# Shaping a minibinder against ThiS

A phenylalanine sits just ahead of the glycine tail of our target, the sulfur carrier protein ThiS from Veillonella montpellierensis. An 86-residue minibinder covers this ring and the neighbouring strands and loops. Every structure here, like every gain, loss or tie, is computed rather than measured.

Target: MKDECTLRINGQMYSYSILLEQLGYDQEKSITLEQLIIGLGYRLERVAVEYNGNIVKRDVWNHTLVVAGSIIEIVSFVGGG

Starting binder: NPKENREIPVIYRVNGKWLLVRILRGRVIASEELRESEVAAAARRYGIPEHIARLDLGQALDHLVSQGLPLAARALTHFTRDLLRQ

Predicted starting complex, target first:
């Protein structure tokens, strides 16, 4: 009940469950960084991710779970961001 | 992190540009754009293996994290984000 949790992504606040619904993911599960990046429409090879203050290597994105309350910066660095 | 009490020179490619950035204690203290023809010489000057100096931003960030330089990786990300917003 108490876990109406949020994510801050590129400075914007989201409800975690509502975001998952909008992205077409199971609202009852946490998602990975990879799922978040893809769900938001980024291309994996064109971004860097800072997760709670730390740059996260691309090879672990598919098993890094996004924890409620997290602060995420996704930086696009090639063509239209 | 004591590794980051020294200048960390980074050469990388982003948006068709080559950049040389020098980072100390998680802060960018100098930056310059390089012509592609200058990359090999700059890499030699700063002791950077050429294949590392030719990485794109994402690969360079992965490399910095792998080398135990998290503050440099974060500084490079923030610097490049700010540059791209100009």
């Amino acid at each position: 009940m108490k876990d109406e949790c949020t994510l801050r992504i590129n400075g914007q606040m989201y409800s975690y469950s509502i975001l998952l619904e909008q992205l077409g993911y199971d609202q009852e599960k946490s998602i990975t960084l990879e799922q978040l990046i893809i769900g938001l429409g980024y291309r994996l090879e064109r971004v860097a991710v800072e997760y709670n203050g730390n740059i996260v290597k691309r090879d672990v994105w598919n098993h890094t779970l996004v924890v409620a309350g997290s602060i995420i910066e996704i930086v696009s660095f090639v063509g239209g961001g | 992190n004591p590794k980051e009490n020294r200048e960390i020179p980074v050469i990388y490619r982003v948006n068709g540009k080559w950049l040389l950035v020098r980072i100390l204690r998680g802060r960018v203290i100098a930056s310059e754009e390089l012509r592609e023809s200058e990359v090999a010489a700059a890499a030699r000057r700063y002791g950077i293996p050429e294949h590392i100096a030719r990485l794109d931003l994402g690969q360079a960030l992965d490399h910095l994290v792998s080398q135990g330089l998290p503050l440099a990786a974060r500084a490079l990300t923030h610097f490049t984000r700010d540059l791209l917003r100009q």

Each candidate makes one replacement in the running best, initially the starting binder, and is compared with it.

## Helix 3 and the target's loops

Does V to Y at position 65 compromise recognition of the target? Yes, predicted recognition is badly compromised. The binder's V65, in helix 3, rests against target I55 and K57. With tyrosine, no reliable binding arrangement emerges, perhaps because the ring needs too much room.

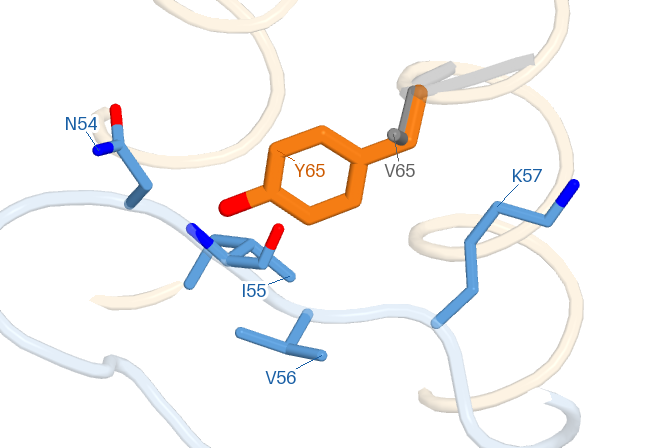
V to Y at position 65, overlaid on the earlier pose near target I55 and K57, with the old side chain gray, the new one orange and target residues blue. These views use one predicted model apiece and draw its polar contacts as dashes; some don't hold up in repeat predictions, and the text doesn't count them.

Does V to Q at position 65 make predicted binding tighter or looser? Much looser. Glutamine also leaves the complex uncertain. It is slimmer than tyrosine but polar, so the two results suggest that target I55 prefers a compact, nonpolar neighbour.

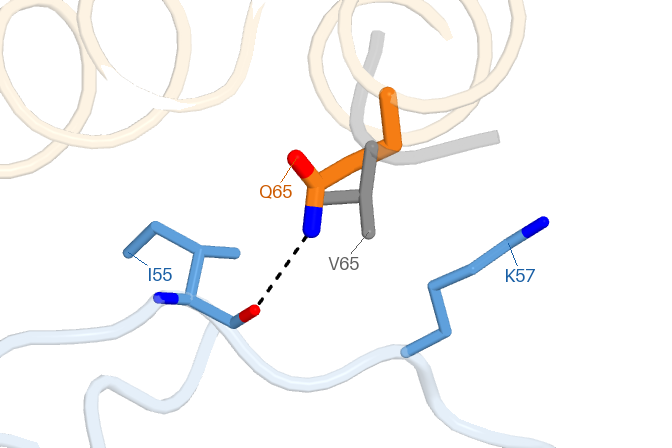
V to Q at position 65, with target I55 and K57.

Could L to E at position 57 give the binder a tighter hold? No, a far looser hold is predicted. The binder's L57, also in helix 3, lies against the target's phenylalanine, F77. Glutamate yields no dependable placement, plausibly because burying a charge against that ring is costly.

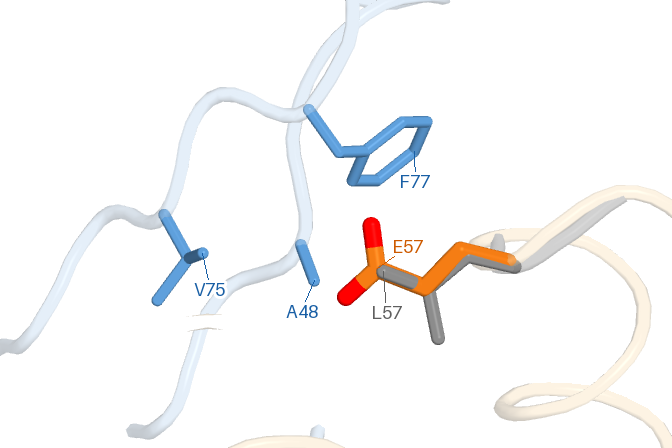
L to E at position 57, overlaid on the earlier pose near target A48, V75 and F77.

## The charged side chains of the site

Does H to R at position 78 help or hurt? It helps predicted binding, and this candidate becomes the running best. In helix 4, histidine's hydrogen bond to target E50 becomes a salt bridge from arginine, while binder R74 gives up its own bridge to E50. Position 78 may be the better place from which to pair with this acid.

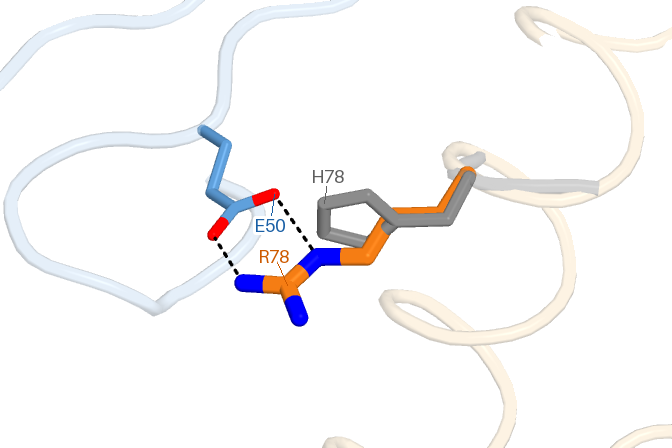
H to R at position 78, with target E50.

Is S to D at position 66 expected to keep, gain or lose binding? It is likely to keep it, and serine stays. This helix 3 serine hydrogen-bonds to target K57, whereas aspartate leans on the lysine and forms a salt bridge. The charge attraction may only repay the cost of shedding water.

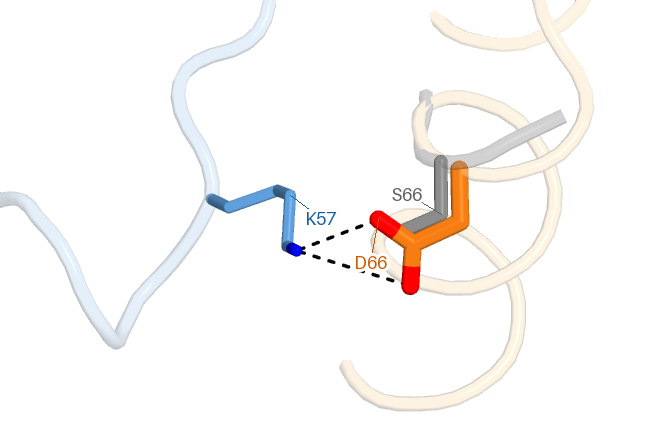
S to D at position 66, with target K57.

Does R to F at position 81 compromise recognition? Yes, severely, according to the prediction. The binder's R81, in helix 4, pairs with target E73 and lies against target V75. With phenylalanine the binder finds no convincing position. A ring could cover valine, but it cannot balance an acid.

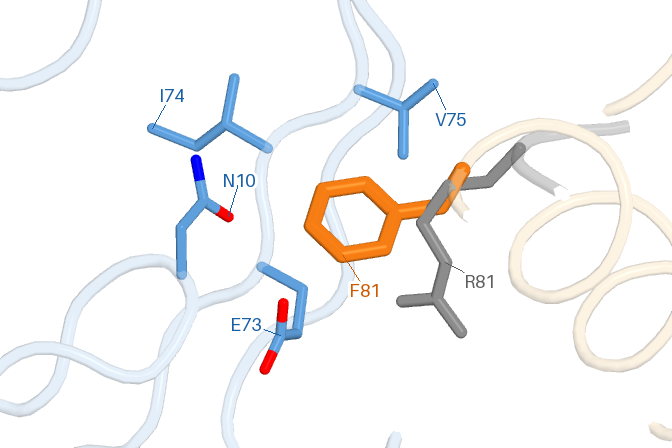
R to F at position 81, with target E73, I74 and V75.

## Strand 1 and the helices alongside

Does V to N at position 14 tighten or loosen predicted binding? It loosens it. Valine in strand 1 presses against target F77, which asparagine only grazes. Binder L61 and L84 pick up contacts with target F77 and V78 respectively, but binder R81 loses its bridge to target E73. The ring seems to favor nonpolar cover here.

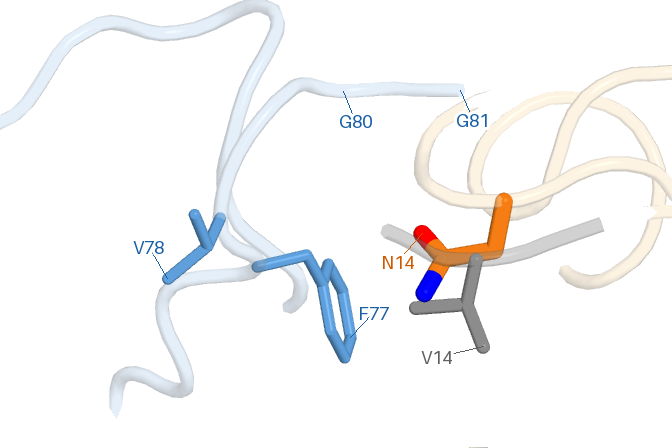
V to N at position 14, with target F77 and V78.

Could R to V at position 78 give a tighter hold? No, the modelled hold is far looser. Arginine's bridge to target E50 disappears, and the short, uncharged valine makes no lasting contact. Binder R74 regains its bridge to E50 but loses its hydrogen bond to the backbone of target G53, apparently a poor exchange.

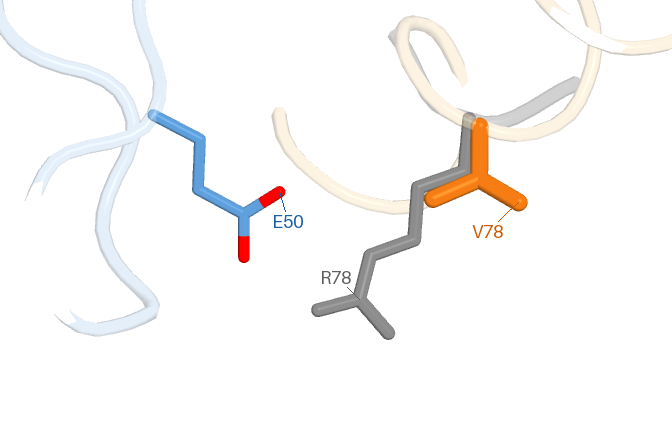
R to V at position 78, with target E50.

Does D to W at position 62 help or hurt? It hurts predicted binding greatly. This helix 3 aspartate touches target K57 and hydrogen-bonds to the backbone of target R58. Tryptophan leaves the docking unresolved, probably because it is bulky and cannot accept that bond.

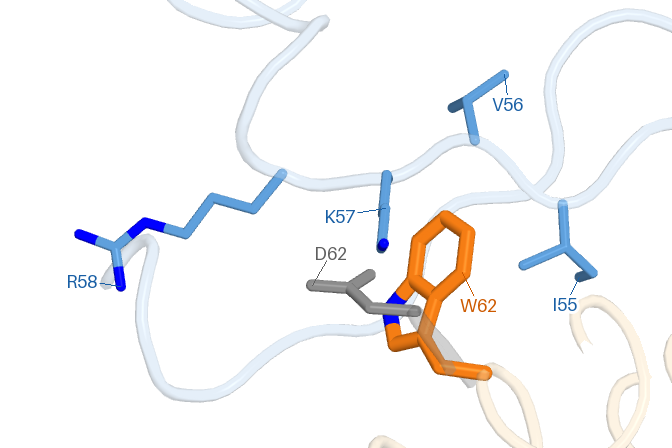
D to W at position 62, with target K57 and R58.

Is A to N at position 73 expected to keep, gain or lose binding? It is likely to lose a great deal. The binder's A73, in helix 4, sets its methyl group against target I55. Asparagine gives no trustworthy complex, suggesting a spot too tight or too greasy for an amide.

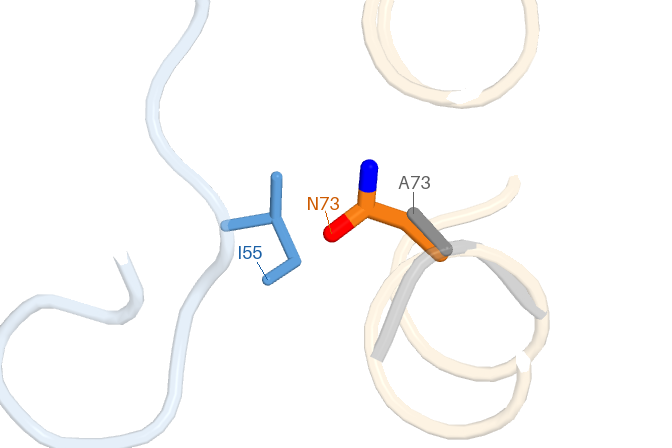
A to N at position 73, overlaid on the earlier pose near target I55.

## The target's tail and polar partners

Does R to H at position 13 compromise recognition? No, predicted recognition improves, and histidine joins R78 in the running best. Arginine in strand 1 has no persistent target contact, whereas histidine settles against G80 in the target's tail. Binder L61 also comes to meet target I55. A flat ring may suit glycine's exposed backbone, though either contact could contribute.

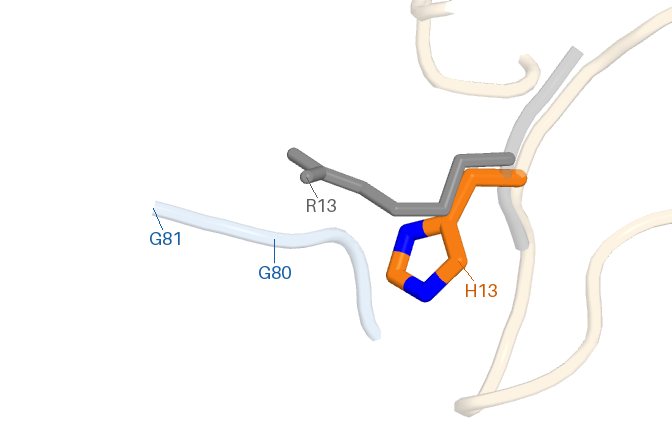
R to H at position 13, with target G80 and G81.

Does D to L at position 62 make predicted binding tighter or looser? Much looser. In the running best, aspartate touches target K57, bonds to the backbone of target R58 and also bridges to that arginine's side chain. Leucine, though far smaller than tryptophan, likewise produces no credible arrangement, which points to lost polar chemistry more than bulk alone.

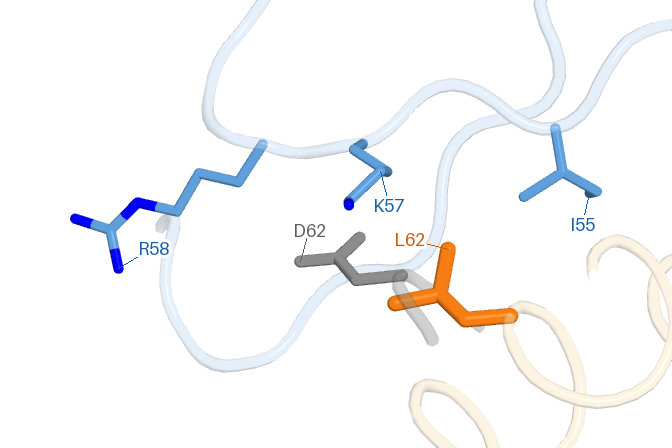
D to L at position 62, with target K57 and R58.

Could R to H at position 78, restoring the original residue, give a tighter hold? No, a looser hold is predicted. The salt bridge to target E50 reverts to a hydrogen bond. Binder R74 bridges to E50 again but releases target G53, and binder L61 leaves target I55. Arginine, histidine and valine fare in that order, consistent with E50 favoring a charged partner here, then a polar one.

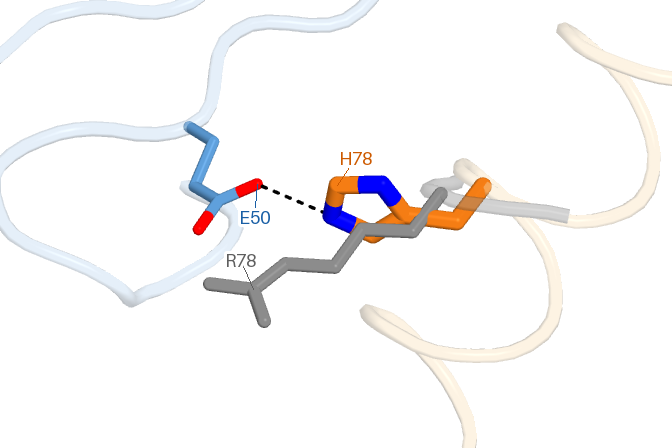
R to H at position 78, with target E50.

## Around the target's phenylalanine and strands

Does G to D at position 58 help or hurt? It hurts predicted binding badly. This helix 3 glycine just brushes target R58 and F77. Aspartate might seem a natural partner for the arginine, yet no stable placement is found. There may be little room for a side chain.

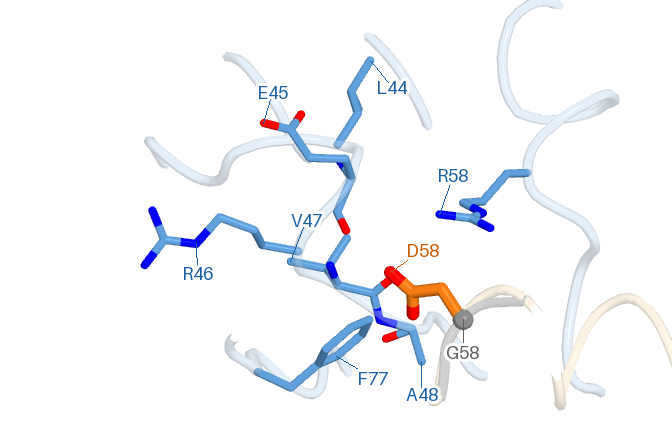
G to D at position 58, overlaid on the earlier pose near target A48, R58 and F77.

Is L to V at position 57 expected to keep, gain or lose binding? It is likely to lose binding. Valine still reaches target F77, but its neighbours rearrange. Binder L61 and T80 meet the ring as binder V14 leaves it, L61 lets go of target I55, and binder N15 trades target V78 for G79. The shorter side chain seems to seat the ring less well.

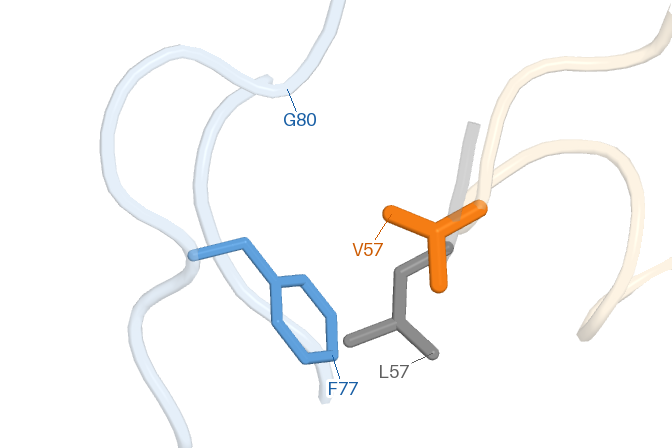
L to V at position 57, with target F77 and G80.

Does L to A at position 57 compromise recognition? Yes, predicted recognition suffers heavily. Alanine also touches target F77, and again binder L61 and T80 move in as V14 loses contact. Binder N15 loses both its packing and its backbone hydrogen bond with target V78. The decline from leucine through valine to alanine suggests that nonpolar volume matters beyond merely touching the ring.

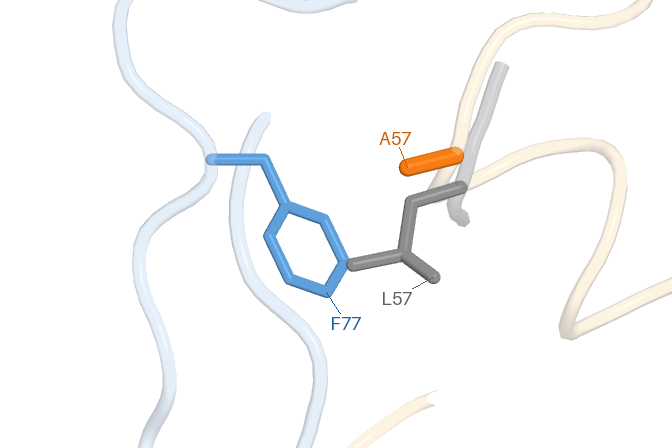
L to A at position 57, with target F77.

Does T to F at position 77 tighten or loosen predicted binding? It tightens it, and the replacement is kept. Threonine in helix 4 touches target I55 and V75. The new ring retains both and spreads across target A48, V49, E50 and E73. Binder N15 parts from target V78, and binder L84 from target F77, but fuller coverage of the strands appears to outweigh this.

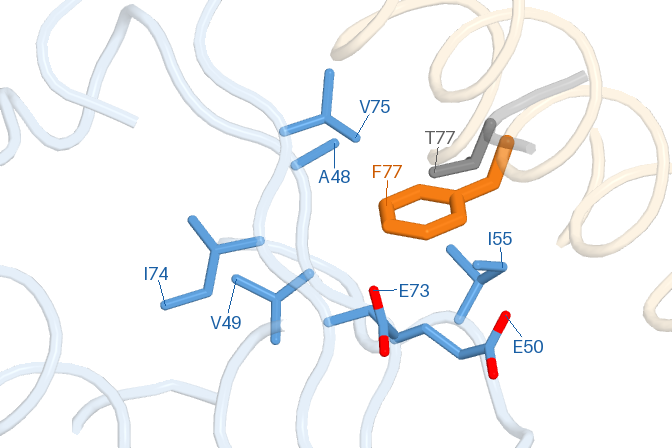
T to F at position 77, with target A48, V49, E50, I55, E73 and V75.

## What the ThiS surface favors

This last candidate is the overall best, carrying R to H at position 13, T to F at position 77 and H to R at position 78. Its modelled interface is well defined, and its predicted binding is far better than the starting binder's.

Final binder: NPKENREIPVIYHVNGKWLLVRILRGRVIASEELRESEVAAAARRYGIPEHIARLDLGQALDHLVSQGLPLAARALFRFTRDLLRQ

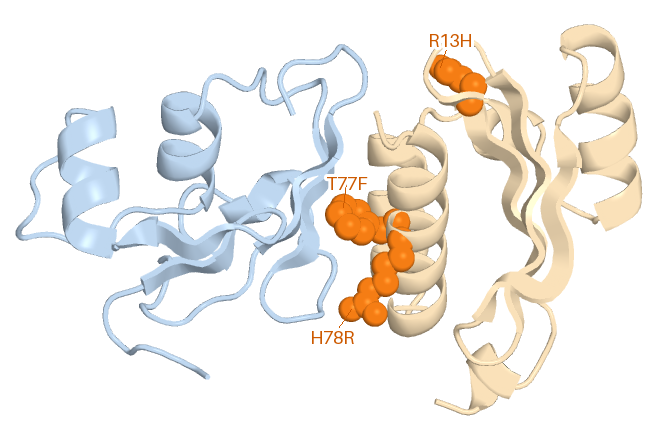
The whole final complex, with the target pale blue, the binder pale orange and side chains that differ from the start as orange spheres.

The predictions favor nonpolar side chains sized to their places. Binder V14 and L57 cover target F77, small V65 and A73 flank target I55, and phenylalanine at binder position 77 spans the target's strands. Near the tail, histidine is preferred to arginine at binder position 13.

They also favor particular polar partners: binder R78 for target E50, binder R81 for target E73, and binder D62 beside target K57 and R58, although D62 retains only its K57 contact in the final model. Serine and aspartate serve about equally at binder position 66.

They argue against polar replacements at binder positions 14, 57, 65 and 73, shrinking L57, a bulky ring at 65, aspartate in place of G58, and nonpolar replacements for the charges at 62, 78 and 81.